User: The target is a bacterial TfoX N-terminal domain-containing protein. Where does this 63-residue minibinder sit on it?

Target: MFAARSRKPVPHEFVLEALAPLGPETRPLFGCLAVYVGEKIVLALRDKPGPSPDNGVWLATSEQHHAALRPDFPGMRSIEVLGKSVTGWQVLPADAPDFEEAALRACALIRAGDPRIGKVPGEKRKKRDAPRAGAATPDKPGAG

Starting binder: NPEADLREFYVLVRTVIRRLRERGMLTEEMYQAIMEFVRDVEEGASAREGIQETKDFMKIHTN

Here is the predicted structure of the unmutated complex.
Amino acid sequence: MFAARSRKPVPHEFVLEALAPLGPETRPLFGCLAVYVGEKIVLALRDKPGPSPDNGVWLATSEQHHAALRPDFPGMRSIEVLGKSVTGWQVLPADAPDFEEAALRACALIRAGDPRIGKVPGEKRKKRDAPRAGAATPDKPGAG
Amino acid sequence: NPEADLREFYVLVRTVIRRLRERGMLTEEMYQAIMEFVRDVEEGASAREGIQETKDFMKIHTN
């Protein structure tokens, strides 16, 4: 029941404790707990019972930041529950030997305001590059 | 209006499933998570909250 979700055990609760100075808010998100700081989603926390491929802490980031984040998170990988397409989301797997250290490092970056973690939901991706005006959708006839 | 909310909820869920499928993002794990969620709403969870969660998911993952 939605009403009881806030009373369930919090997945990876130590993460929320580490973010507490920022006053994070949480919302359910299809098997995860979305973590917001202000308007930005910064993490998704997943701890499903049984075998589940992406249990852990998901970083709300974008492909453009993955290479720069890798040294801080050598075990991060793209989430699998949304297929092989890159969604931008990188999971710190709960079954990794460094899981808690990696998750706490992500929290430290978020507390420091690192721009590579956190996205405002609903913002469109920037049109790819501006090298051409309207080249991506040159003309759609048949406006209804 | 609970009837309108439930109708809106089903429309949004079908939209999410379609978008995930078109993008190759509809895995068995994700489909089961969505169906469990739909079952929860059908069994008495708030359709309004279900609408909001579904909209959030679309904004975050399927824009």

Expert: The site combines the target's hydrophobic L29, F30, V81, L82 and W89 with its basic R27, R46 and K48. The binder meets it mainly through helices 2 and 3. All structures and binding outcomes here are predictions, not measurements.

User: With the start as the incumbent, the best design so far, how do F37L and H61F fare?

Expert: The design heavily underperforms in silico and has no reliable pose. Leucine removes the ring lying against target F30, while phenylalanine cannot make histidine's hydrogen bond to target W89. Either change could be responsible.

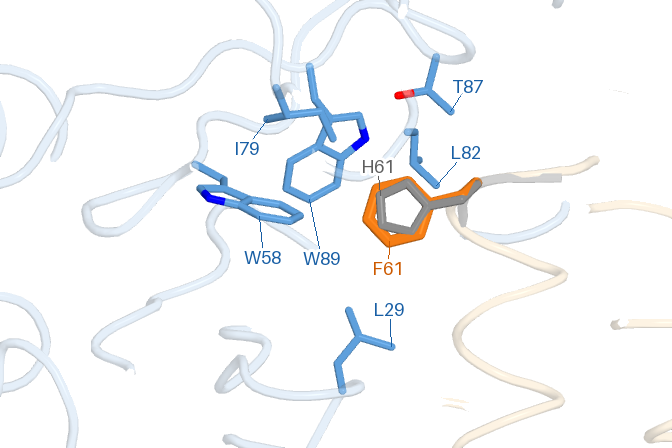
H61F near target L82 and W89, with the old side chain gray, the new one orange and target residues blue. Throughout, dashed lines are the polar contacts of just the one model drawn; the text goes by what most predictions agree on, which may be fewer bonds.

User: What about D56S with K59Y?

Expert: In silico, it underperforms by a wide margin. Its placement is uncertain, but serine lacks the charge for D56's salt bridge to target R27, and tyrosine puts a ring where lysine touches target P121 and G122.

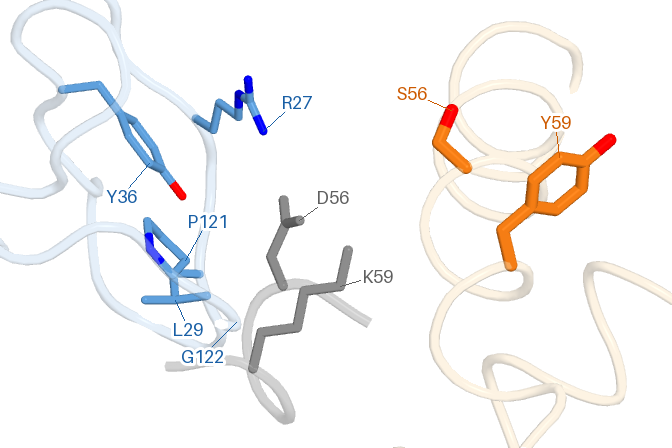
D56S and K59Y overlaid on the incumbent's pose, near target R27, P121 and G122.

User: And I34W with A45Q?

Expert: This pair greatly underperforms in silico, with no dependable pose. Binder I34 rests against target F30, where tryptophan may be too bulky. A45, in a binder loop, has no lasting target contact, though changing it could affect the fold.

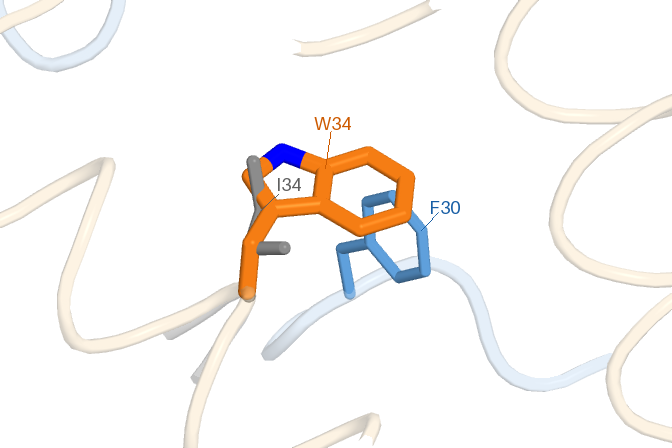
I34W overlaid on the incumbent's pose, beside target F30.

User: How about R23V and N63T?

Expert: Together they underperform severely in silico, leaving the pose unresolved. In the incumbent, R23's backbone hydrogen-bonds to target S85, and N63 bonds to the backbone of target E123. Valine's lower helix propensity might disturb helix 1.

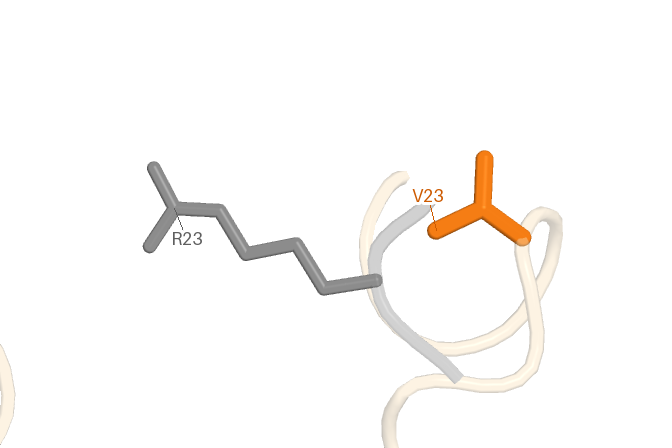
R23V overlaid on the incumbent's pose.

User: What does A33D do alone?

Expert: It underperforms in silico. Alanine only grazes target F30, whereas aspartate contacts F30 and G31 and forms salt bridges with target R46 and K48. However, the binder shifts, separating its T27 from target L82 and its I60 from target L29. Those losses may outweigh the new charge pairs.

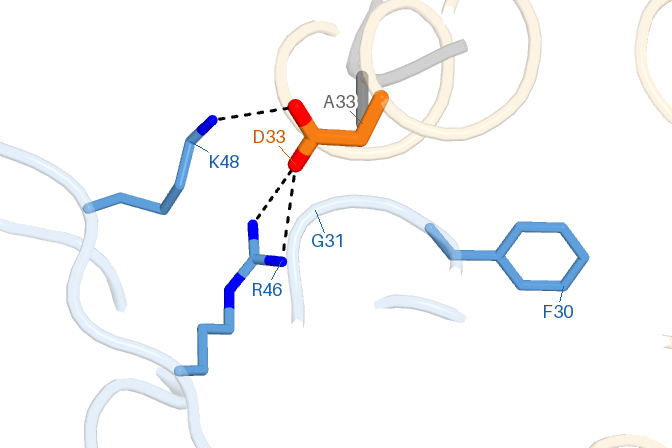
A33D among target F30, G31, R46 and K48.

User: And K59H with H61W?

Expert: That design underperforms sharply in silico. Histidine gives up lysine's contacts with target P121 and G122, merely brushing K119. Tryptophan keeps target L82 but trades W89 for T87. The pose moves, perhaps to fit the larger ring, and binder T27 loses target V81 and L82.

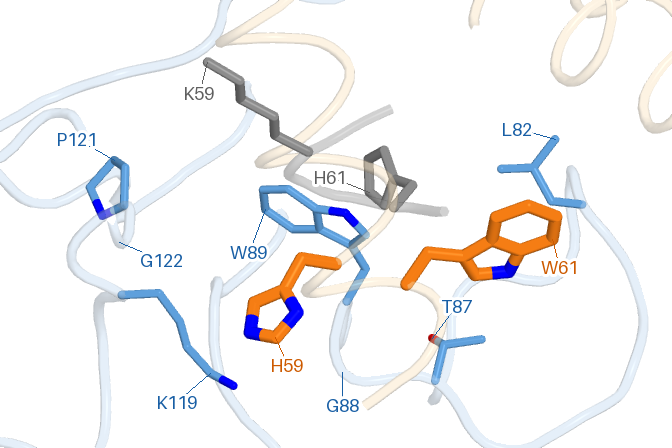
K59H and H61W near target L82, T87, W89 and K119.

User: What happens with R23S and E53K?

Expert: They strongly underperform in silico, and no pose is trustworthy. Binder E53 hydrogen-bonds to the backbone of target L29 and F30. Lysine cannot accept such bonds, a plausible cause, although R23S may contribute.

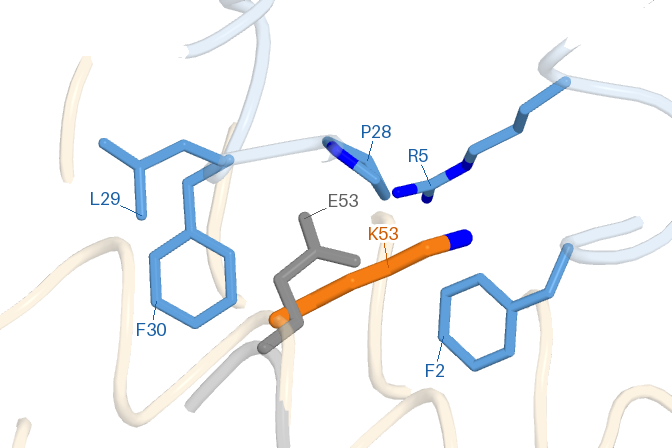
E53K overlaid on the incumbent's pose, near target P28, L29 and F30.

User: And E29R by itself?

Expert: The charge reversal underperforms in silico. Arginine still touches target P53 and V81 but loses the salt bridge to R46 and the hydrogen bond to S52. This suggests that an acid better suits this spot on helix 2.

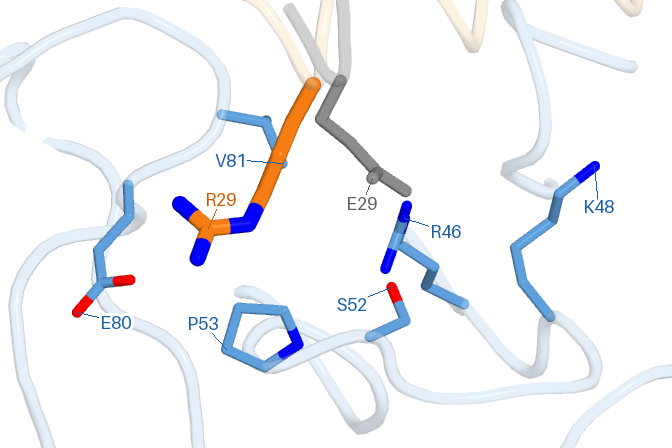
E29R near target R46, S52, P53 and V81.

User: How does T15E compare?

Expert: It outperforms the start in silico and becomes the incumbent. Neither residue at this helix 1 position steadily touches the target. Binder M30 gains contact with target F30, but the contacts do not reveal why.

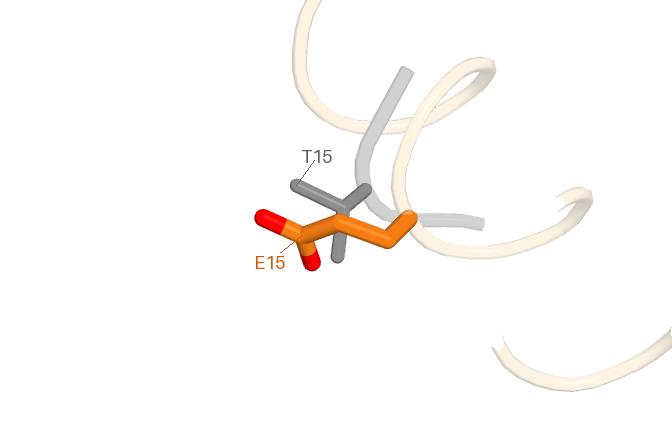
T15E on the binder.

User: Keeping T15E, what about E29F and F57Y?

Expert: In silico, the pair underperforms substantially. The binder adopts a different pose, with F29 against target I41 and W89 and its salt bridge to R46 gone. Binder Y57 keeps target F30 but loses L29. Removing the acid may release an anchor.

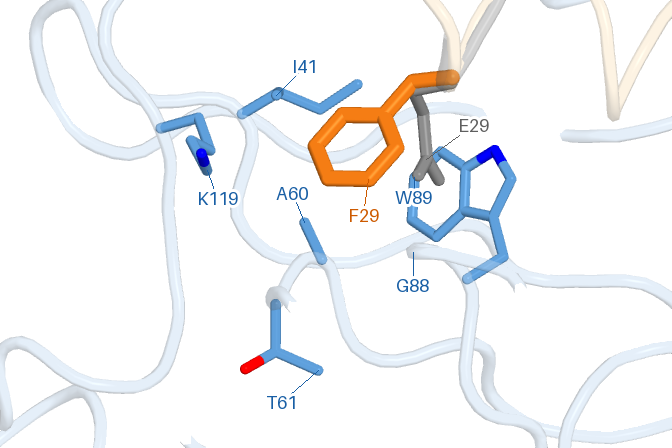
E29F near target I41, W89 and K119, with the old binder overlaid on the new pose.

User: And L20V with M25R?

Expert: This design markedly underperforms in silico and cannot be placed reliably. Binder M25 lies against target L82, which L20 just reaches. A charge and a shorter side chain may cover that leucine poorly.

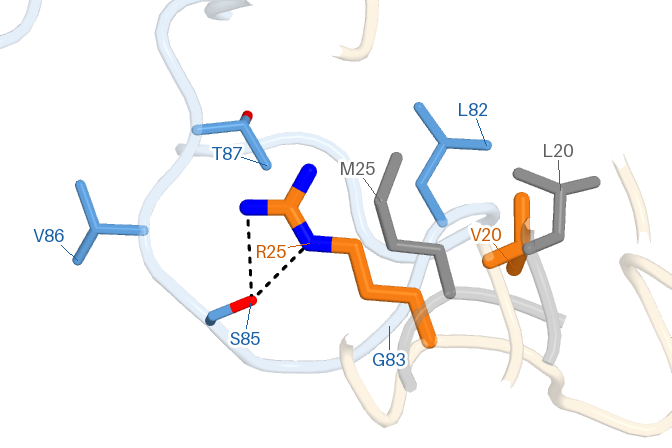
L20V and M25R near target L82, G83 and S85.

User: What of T27Y and N63V?

Expert: They underperform heavily in silico, with no clear pose. In the incumbent, T27 and N63 hydrogen-bond to the target backbone at V81 and G122, respectively. Tyrosine is probably too long for the first bond, and valine's side chain cannot make the second.

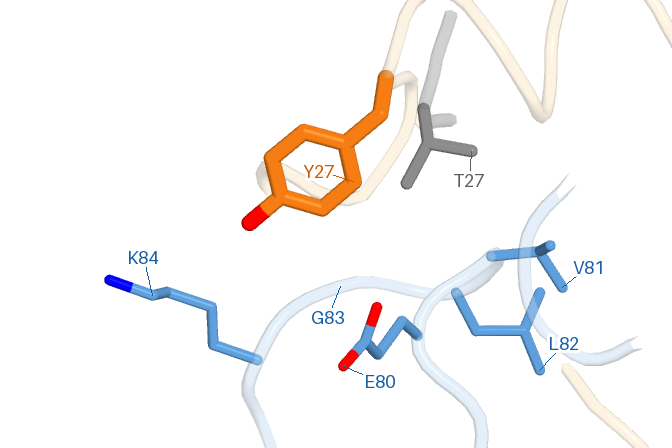
T27Y near target E80, V81 and L82.

User: How do E29D and F37R do?

Expert: The combination greatly underperforms in silico, and its placement is uncertain. The shorter acid may struggle to reach target R46, while arginine brings positive charge beside target F30. Their effects cannot be separated.

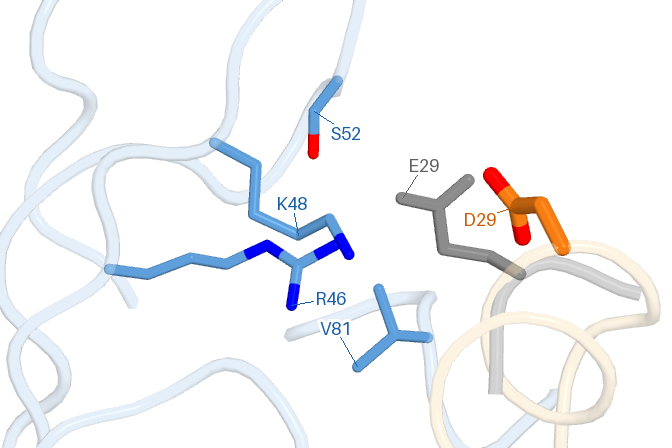
E29D overlaid on the incumbent's pose, near target R46, S52 and V81.

User: What about A33D with E43N?

Expert: This design outperforms the incumbent in silico and replaces it. Where alanine skims the surface, D33 contacts target G31 and pairs with R46 and K48, though binder T27 again loses target L82. Position 43 makes no steady contact before or after. Since A33D alone underperforms on the start, its value may depend on E43N, T15E or both.

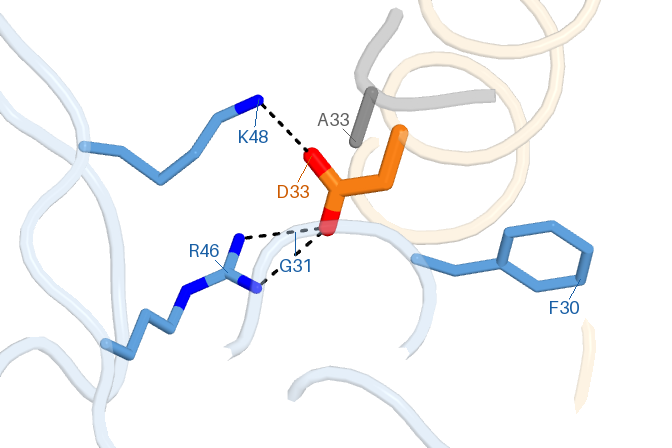
A33D beside target G31, R46 and K48.

User: On that background, what do F37S and T62L do?

Expert: They outperform the incumbent in silico, and both carry forward. Serine still touches target F30, while position 62 has no stable target contact either way. Binder M30 gains target V81 and N63 bonds to the backbone of target E123, although H61 loses its hydrogen bond to target W89. A smaller residue 37 may let helix 2 settle, but neither change is isolated.

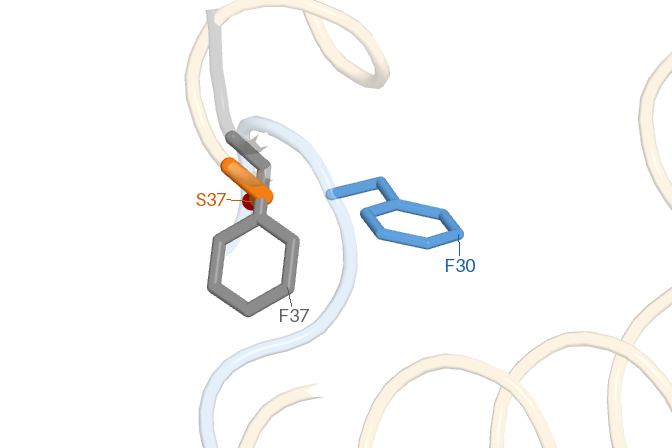
F37S beside target F30.

User: And F57Y with H61N?

Expert: The design roughly ties in silico, so the incumbent stays. Tyrosine preserves the contacts with target L29 and F30. Asparagine gives up packing against target L82 and W89 but hydrogen-bonds to W89, which may compensate. Binder N63 loses its bond to target E123.

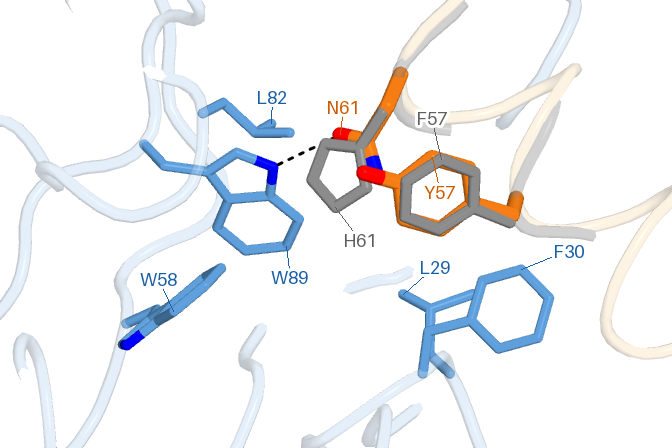
F57Y and H61N near target L29, F30, L82 and W89.

User: Which design ranks highest overall?

Expert: The one carrying T15E, A33D, F37S, E43N and T62L. It far outperforms the start in silico, with a confidently predicted interface.

Its sequence: NPEADLREFYVLVREVIRRLRERGMLTEEMYQDIMESVRDVENGASAREGIQETKDFMKIHLN

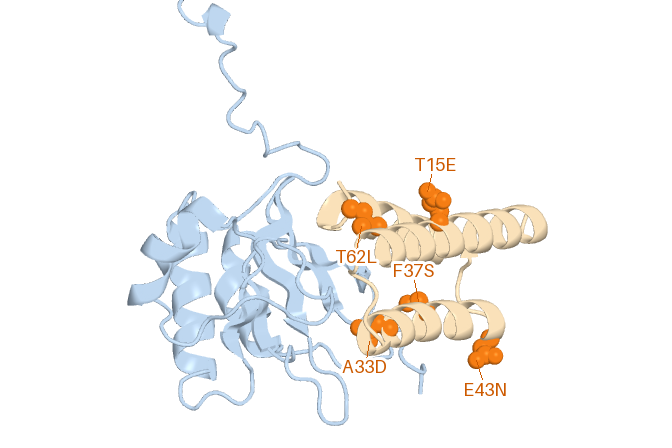
The final complex, with the target pale blue, the binder pale orange and side chains differing from the start as orange spheres.

User: What does this target want from a binder?

Expert: The predictions favor acids facing the target's basic residues: binder E29 and D33 at R46, D33 and E36 at K48, D40 at K8, and D56 at R27. E29 has the most direct support, while D33 appears to depend on context.

They also favor hydrophobic cover, with binder M30, I34 and F57 around target F30, M25 against target L82, and I60 and H61 against target W89. The binder's polar T27, E53 and N63 hydrogen-bond to the target backbone. Position 37 need not be aromatic, and tyrosine at 57 with asparagine at 61 is tolerated.

The predictions disfavor arginine at binder position 29. Paired changes suggest, less firmly, avoiding bulky rings at 27, 34, 59 and 61, positive charge at 25 and 37, and loss of the acids at 53 and 56.